Substitutions in a nanobody against a YbgC/FadM family thioesterase

A surface of hydrophobic side chains, strand backbone and scattered charges poses a problem of fit: a binder must cover the nonpolar parts without stranding polar groups away from water. The site on this YbgC/FadM family acyl-CoA thioesterase from Bacillota was such a surface, and the binder was a nanobody. All structures and binding effects described here came from computation rather than measurement.

Target sequence: MVLSTEIRVRYQETDQMGVVYHANYLVWFEVGRTNLIRKLGFSYPILEAKGILLPVVDVGAQYRDSAKYDDVVVVETEIEEIGPSKIVFHYCIKRKADQKLLATGHTKHIWVSREMKRIRLSEKCPELYNQLLKLQSTNTE

Starting nanobody, numbered sequentially along its chain: QVQLVESGGGLVQPGRSLRLSCAASGYFFILYAMAWYRQAPGKQRELVASIFSGGSTNYADSVKGRFTISRDNGKNTVYLQMNSLKPEDTAVYYCNVVASDYWGQGTQVTVSS

In silico complex, binder last:
């Protein structure tokens, strides 16, 4: 399942020519994955209050075209891989008006405790883990 | 891929200070949680301090109040300010992207009279 999140590009995300800085695409990845987790009835603050943290352990991105001030972009987020202690998200960013692919990317995460020790989400929060398993894309529908 | 390079280690007397630096490559530093670990001869590697991208920190009990972790996202650098150093702080200090296989080569800190 792919979750779509719309973002209207703000002036402060752009350079003097109205072109979005590549670093902001990474922020948009975060918006996408946090919205996905919220749709499941959780949030980073809720998980963090339970001692469940989700640091990013690897990131990749391919930038294909530029977003500009006042574009509406669509961040498409899906789960590429999930295990008891890890999750990999995949992202596509498209301009809404013309469906142009602007960027793709991934983030890899490991669930950890406040002491930065790897934990098993399947044990610590089985409700979230099982919902994430249901969303995992084995074959895109 | 990220490369991590530590610096700032050395030989110091008890009670003195050192500041360690870890320079990271690439665009993605701002997203990473970063940590300092240390390993003394004959001992297991242990977490010293960690800092998340949003600035929240955690410290081992043995260093609370003496060490401060910080980051400069504009320079892709994480720091460990080590005050009131003790002989027990003698170790190789490693920079790490939390929960990953990305480690620096380490910098030696030796505290002796």
């Amino acid at each position: 399942m792919v979750l779509s999140t719309e973002i209207r590009v703000r002036y402060q995300e752009t350079d003097q020519m109205g072109v979005v800085y590549h670093a902001n695409y990474l922020v948009w990845f975060e918006v996408g994955r946090t919205n996905l987790i919220r749709k499941l009835g959780f949030s980073y603050p809720i998980l963090e209050a339970k001692g469940i943290l989700l640091p990013v352990v690897d990131v990749g991105a391919q930038y294909r075209d530029s977003a500009k001030y006042d574009d509406v972009v669509v961040v498409e987020t899906e789960i590429e891989e999930i295990g008891p202690s890890k999750i990999v998200f995949h992202y596509c960013i498209k301009r809404k008006a013309d469906q142009k692919l602007l960027a793709t990317g991934h983030t890899k995460h490991i669930w950890v405790s406040r002491e930065m020790k790897r934990i098993r989400l399947s044990e610590k929060c089985p409700e979230l883990y099982n919902q994430l398993l249901k969303l995992q894309s084995t074959n895109t529908e | 891929q990220v490369q991590l390079v530590e610096s700032g280690g050395g030989l110091v007397q008890p009670g003195r200070s050192l500041r360690l630096s870890c320079a990271a490559s690439g665009y993605f530093f701002i997203l990473y949680a970063m940590a300092w670990y240390r390993q003394a001869p004959g001992k297991q590697r242990e977490l010293v301090a960690s800092i998340f991208s949003g600035g929240s920190t955690n410290y081992a009990d043995s260093v609370k109040g003496r060490f401060t972790i910080s980051r400069d996202n504009g320079k892709n650098t994480v720091y460990l300010q080590m005050n009131s150093l003790k002989p027990e702080d003698t170790a190789v200090y490693y920079c790490n992207v939390v929960a990953s296989d990305y480690w620096g080569q380490g910098t030696q800190v030796t505290v002796s009279s």

Initially, the binder's CDR1 loop placed Phe28 and Leu31 against the target's helical Leu26 and strand residue Val59, and Tyr32 against Val56. In CDR2, Ser50 and Phe52 met target Met116, Phe52 also covered Leu53 and Pro55, and Asn58 hydrogen-bonded to the Arg114 backbone. CDR3 reached target Pro55, Val57, Asp58, Ile110 and Met116. Each design was compared with the parent sequence, meaning the best one up to that point. Substitutions always refer to the binder.

The first design, Ile30Leu with Asn58Ile, was a poorer predicted binder and was dropped. Ile30 had made no consistent contact, while Asn58 had supplied the hydrogen bond to target Arg114, which an isoleucine side chain cannot form. The variant could not be placed reliably, so the cause remained uncertain.

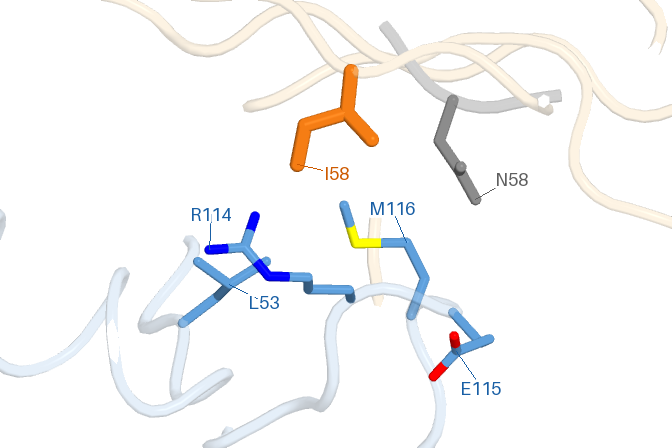
Asn58Ile near target Leu53, Arg114, Glu115 and Met116, with the old side chain gray, the new one orange and target residues blue. Here and below, any dashes link polar atoms that lie close in one sampled model; a bond that most other predictions lack is treated as absent in the text.

Leu31Met with Asn58His was predicted to strengthen binding and became the parent sequence. Flexible, nonpolar Met31 kept the contacts with target Leu26 and Val59. His58 preserved the backbone hydrogen bond and also lay against Arg114. That added surface may have helped, but neither substitution was tested alone.

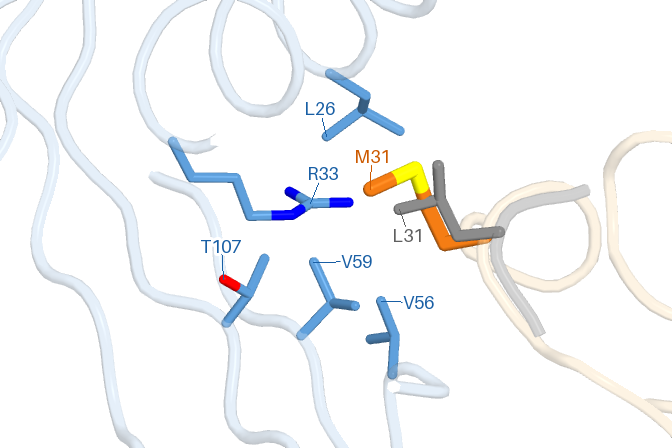
Leu31Met among target Leu26, Arg33, Val56, Val59 and Thr107.

With Phe28Trp, Ala99Met and Tyr102Arg, the modelled interaction got weaker, and the parent stayed. Trp28 kept the phenylalanine's partners, and Met99 extended from target Ile110 to Val57 and Val112. However, Arg102 lost the tyrosine's hydrogen bond to target Asp58 despite its complementary charge, and binder Ser100 left Val57. A new hydrogen bond from binder Tyr27 to target Tyr63 did not rescue the combination.

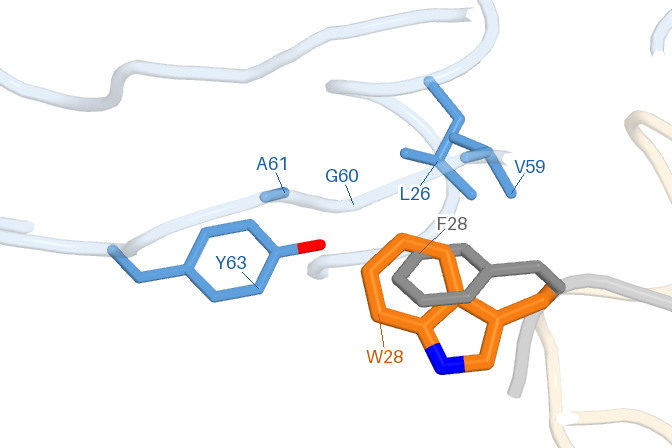
Phe28Trp beside target Leu26, Val59, Gly60, Ala61 and Tyr63.

Phe28Ile with Ala33Ser was predicted to be strongly deleterious and was discarded. Ile28 held target Leu26 but no longer reached Val59, while Ser33, like the alanine, only grazed Pro55. The Tyr27 bond to target Tyr63 appeared again, and binder Phe52 gained contact with Leu54.

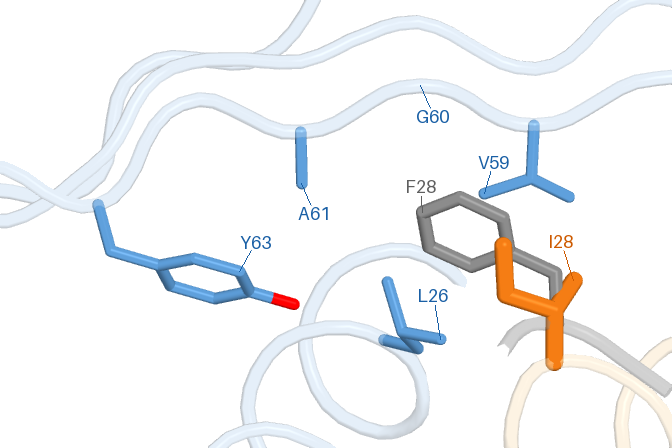
Phe28Ile, from the double substitution, with target Leu26, Val59, Gly60, Ala61 and Tyr63.

Phe28Ile alone was predicted to weaken binding, though less severely, and was not kept. Again the contact with target Val59 vanished and the Tyr63 bond formed, suggesting that isoleucine was too short to bridge helix and strand. The comparison implied that Ala33Ser had added its own cost, which the contacts did not explain.

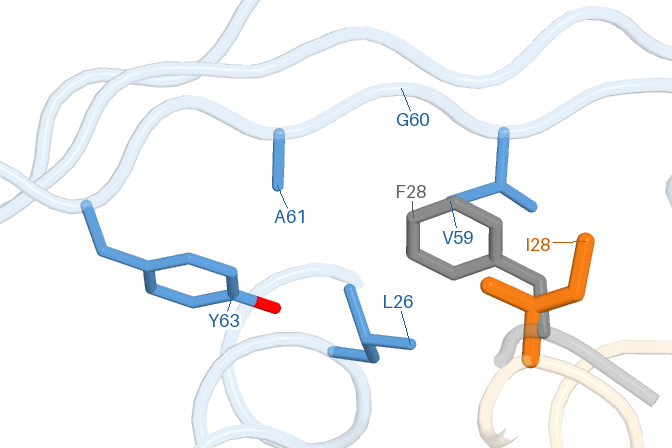
Phe28Ile alone, with target Leu26, Val59, Gly60, Ala61 and Tyr63.

Tyr32Val made a much poorer predicted binder, leaving the parent unchanged. In that parent, Tyr32 lay across target Val56, Val57 and Val59; with valine, no dependable binding arrangement emerged. Hydrophobicity alone was apparently insufficient without the ring's reach.

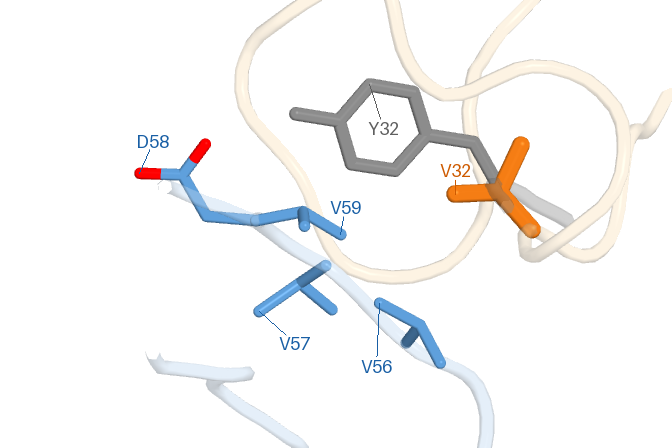
Tyr32Val beside target Val56, Val57, Asp58 and Val59.

Ser56Leu, in CDR2, was predicted to be beneficial and was carried forward. The serine had no lasting partner, whereas leucine brushed target Glu48 and Leu53. Binder His58 gained contact with Glu115, and Tyr32 lost Val57. The longer side chain probably covered a little more nonpolar surface at the edge of the site.

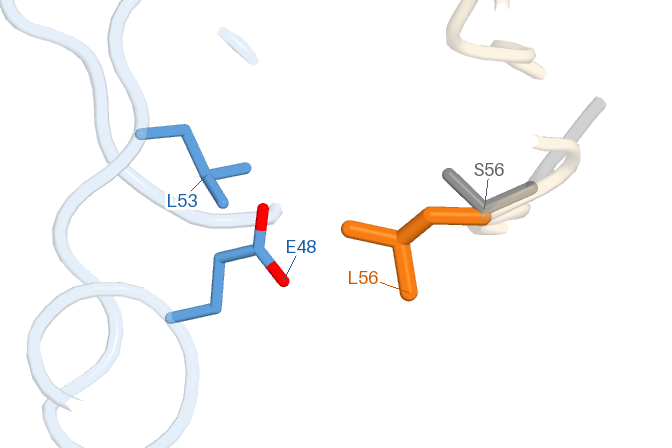
Ser56Leu near target Glu48 and Leu53.

Combining Ser50Thr, Leu56Ile and Ser100His made the modelled interaction far weaker, and none was retained. Ser50 had rested against target Met116, Leu56 near Glu48 and Leu53, and Ser100 against Val57. Added bulk or branching near the backbone might have disturbed these fits, but the complex was too uncertain to single out a substitution.

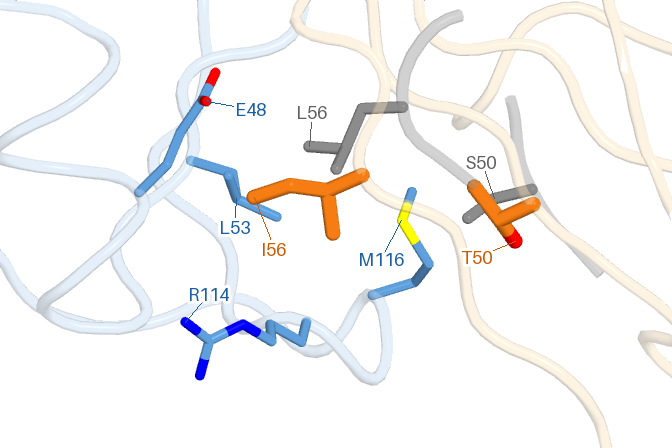
Leu56Ile and Ser50Thr with target Glu48, Leu53, Arg114 and Met116.

Met31Asp with Tyr32Asn was predicted to weaken binding greatly and was set aside. The original side chains had together covered target Leu26, Val56 and Val59, and the variant found no convincing placement. Short polar groups, especially a carboxylate, are costly to bury against hydrocarbon, which plausibly explained the loss.

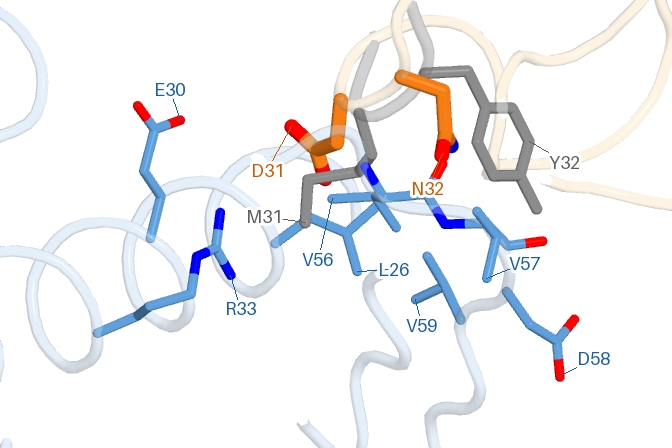
Met31Asp and Tyr32Asn, overlaid in the parent's pose, with target Leu26, Glu30, Arg33, Val56, Val57, Asp58 and Val59.

Phe28Tyr, Ile30Leu and His58Ile together gave a better predicted binder, which became the parent. Tyr28 kept target Leu26 and Val59 and added Gly60. Leu30 settled against Ala23 and Leu26, where isoleucine had only skimmed Ala23. Ile58 retained Arg114 but not Glu115, and binder Tyr102 lost its bond to Asp58. Fuller CDR1 packing may have outweighed these losses. Leu30 and Ile58 had also appeared in the first design, so their effect evidently depended on the surrounding sequence.

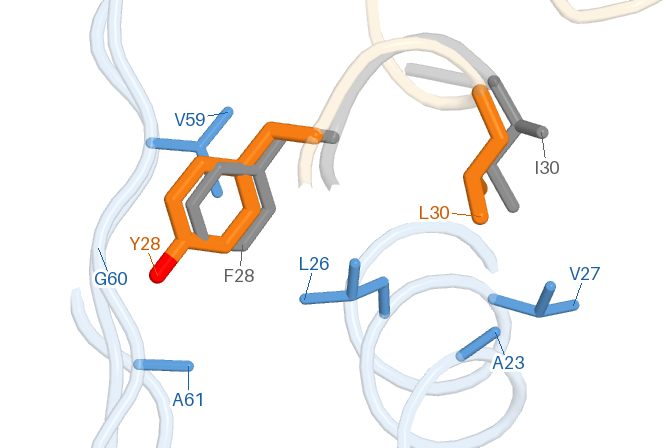
Phe28Tyr and Ile30Leu with target Ala23, Leu26, Val27, Val59, Gly60 and Ala61.

The modelled interaction got stronger with Tyr27His and Ser100Thr, and both were kept. His27 remained as marginal to target Leu26 as the tyrosine had been. Thr100 contacted Val57, which serine had ceased to hold consistently. Its extra methyl group offered a plausible, though unisolated, explanation.

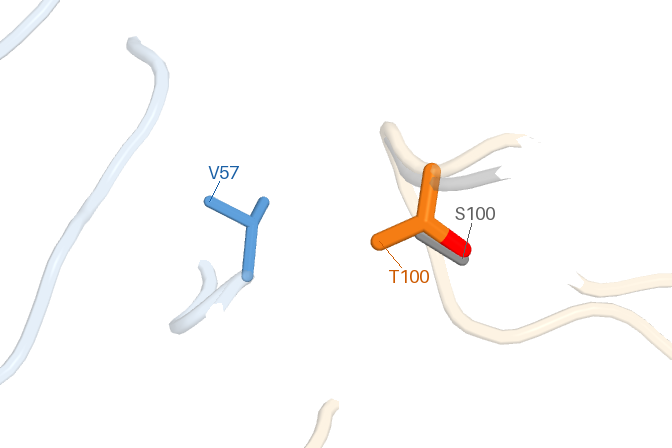
Ser100Thr beside target Val57.

Leu30Val was predicted to be neutral, so the parent retained leucine. The shorter valine gave up target Ala23 and only lightly touched Leu26, suggesting that this helix contact contributed little by itself.

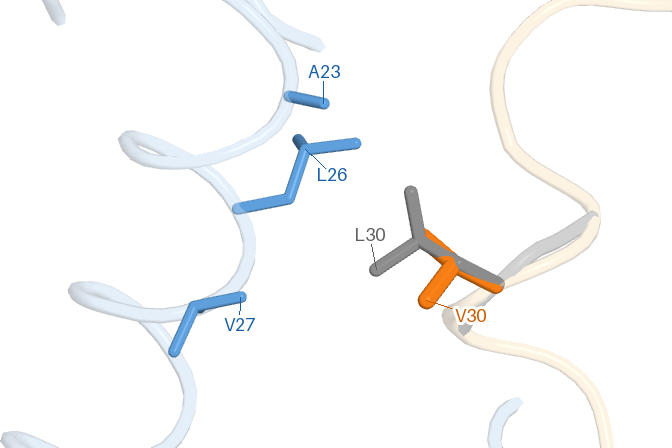
Leu30Val near target Ala23, Leu26 and Val27.

Tyr28Gly with Ser50Leu yielded a far poorer predicted binder and was rejected. In the parent, Tyr28 lay against target Leu26 and Val59 and by now hydrogen-bonded to the Ala61 backbone, while Ser50 met Met116. The variant bound in a different modelled orientation, with the Gly28 backbone bonding to target Glu48 and Leu50 just reaching Val27.

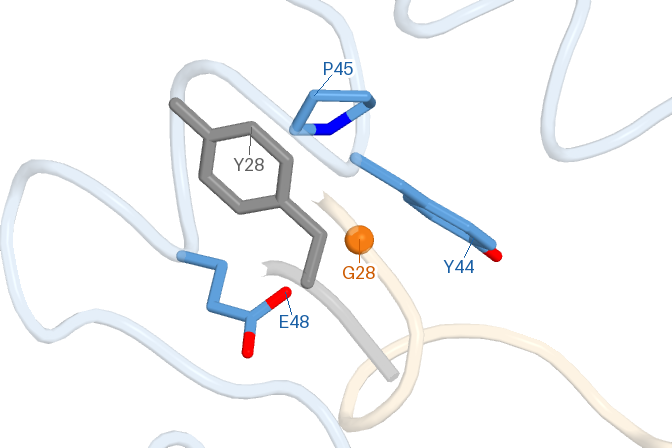
Tyr28Gly, with the old binder overlaid on the new pose, near target Tyr44, Pro45 and Glu48.

Ser50Leu by itself was predicted to be highly deleterious and was also dropped. The nanobody again shifted, exchanging this position's contact with target Met116 for a glancing one with Val27. This substitution was thus enough to displace the binder, probably because leucine did not fit beside Met116.

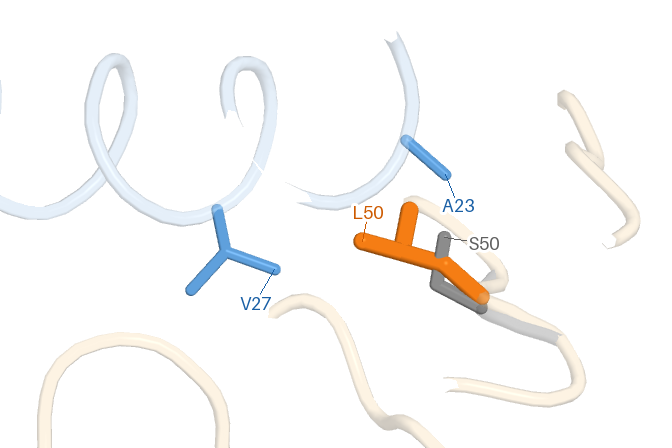
Ser50Leu, with the old binder overlaid on the new pose, near target Ala23 and Val27.

With Ala33Glu, the modelled interaction became much weaker, and alanine stayed. Its methyl group had sat at the fringe of target Pro55, and the glutamate variant had no trustworthy bound structure. Together with the serine result, this suggested a confined, nonpolar space that tolerated neither a hydroxyl nor a large charged group well.

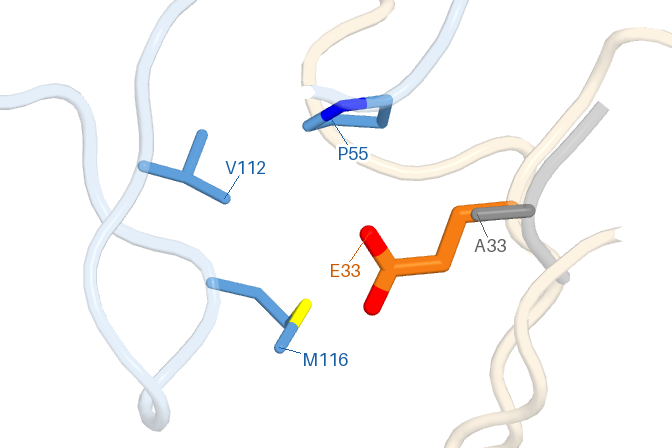
Ala33Glu, overlaid in the parent's pose, with target Pro55, Val112 and Met116.

Tyr28Leu was predicted to weaken binding and was not adopted. Leucine kept target Leu26 and Val59, and binder Tyr32 regained Val59, but the hydrogen bond to Ala61 disappeared. As with isoleucine, an aliphatic side chain seemed an incomplete replacement for the ring.

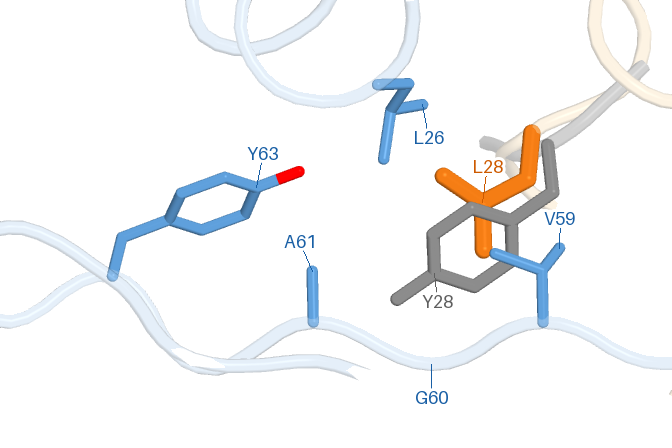
Tyr28Leu beside target Leu26, Val59, Gly60, Ala61 and Tyr63.

The best design overall carried Tyr27His, Phe28Tyr, Ile30Leu, Leu31Met, Ser56Leu, Asn58Ile and Ser100Thr. It was a far better predicted binder than the starting nanobody, with a confidently modelled interface.

Final sequence: QVQLVESGGGLVQPGRSLRLSCAASGHYFLMYAMAWYRQAPGKQRELVASIFSGGLTIYADSVKGRFTISRDNGKNTVYLQMNSLKPEDTAVYYCNVVATDYWGQGTQVTVSS

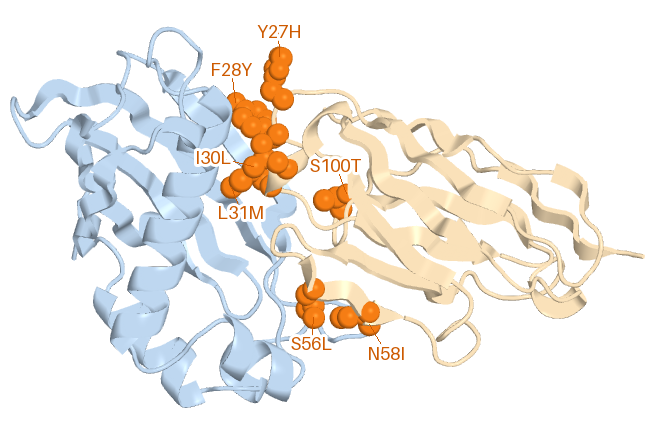
The final complex, with the target pale blue, the binder pale orange and side chains that differ from the start as orange spheres.

The predictions favored a binder covering two largely hydrophobic patches. Over target Leu26 and the strand from Val56 to Ala61, they favored tyrosine at binder position 28, able to span helix and strand and bond to the backbone, a nonpolar residue such as methionine at 31, and tyrosine at 32. Position 30 accepted leucine or valine. Around target Pro55 and Met116, they favored small Ala33 and Ser50 alongside Leu47, Phe52 and Val98, although those three were never varied. At the margins, the preferred design set binder Leu56 against target Glu48, Ile58 against Arg114, Ala99 against Ile110 and Thr100 against Val57.

The substitutions to avoid, by these predictions, were those that removed the rings at binder positions 28 or 32, put short polar residues at 31 and 32 together, added polarity at 33, or crowded position 50.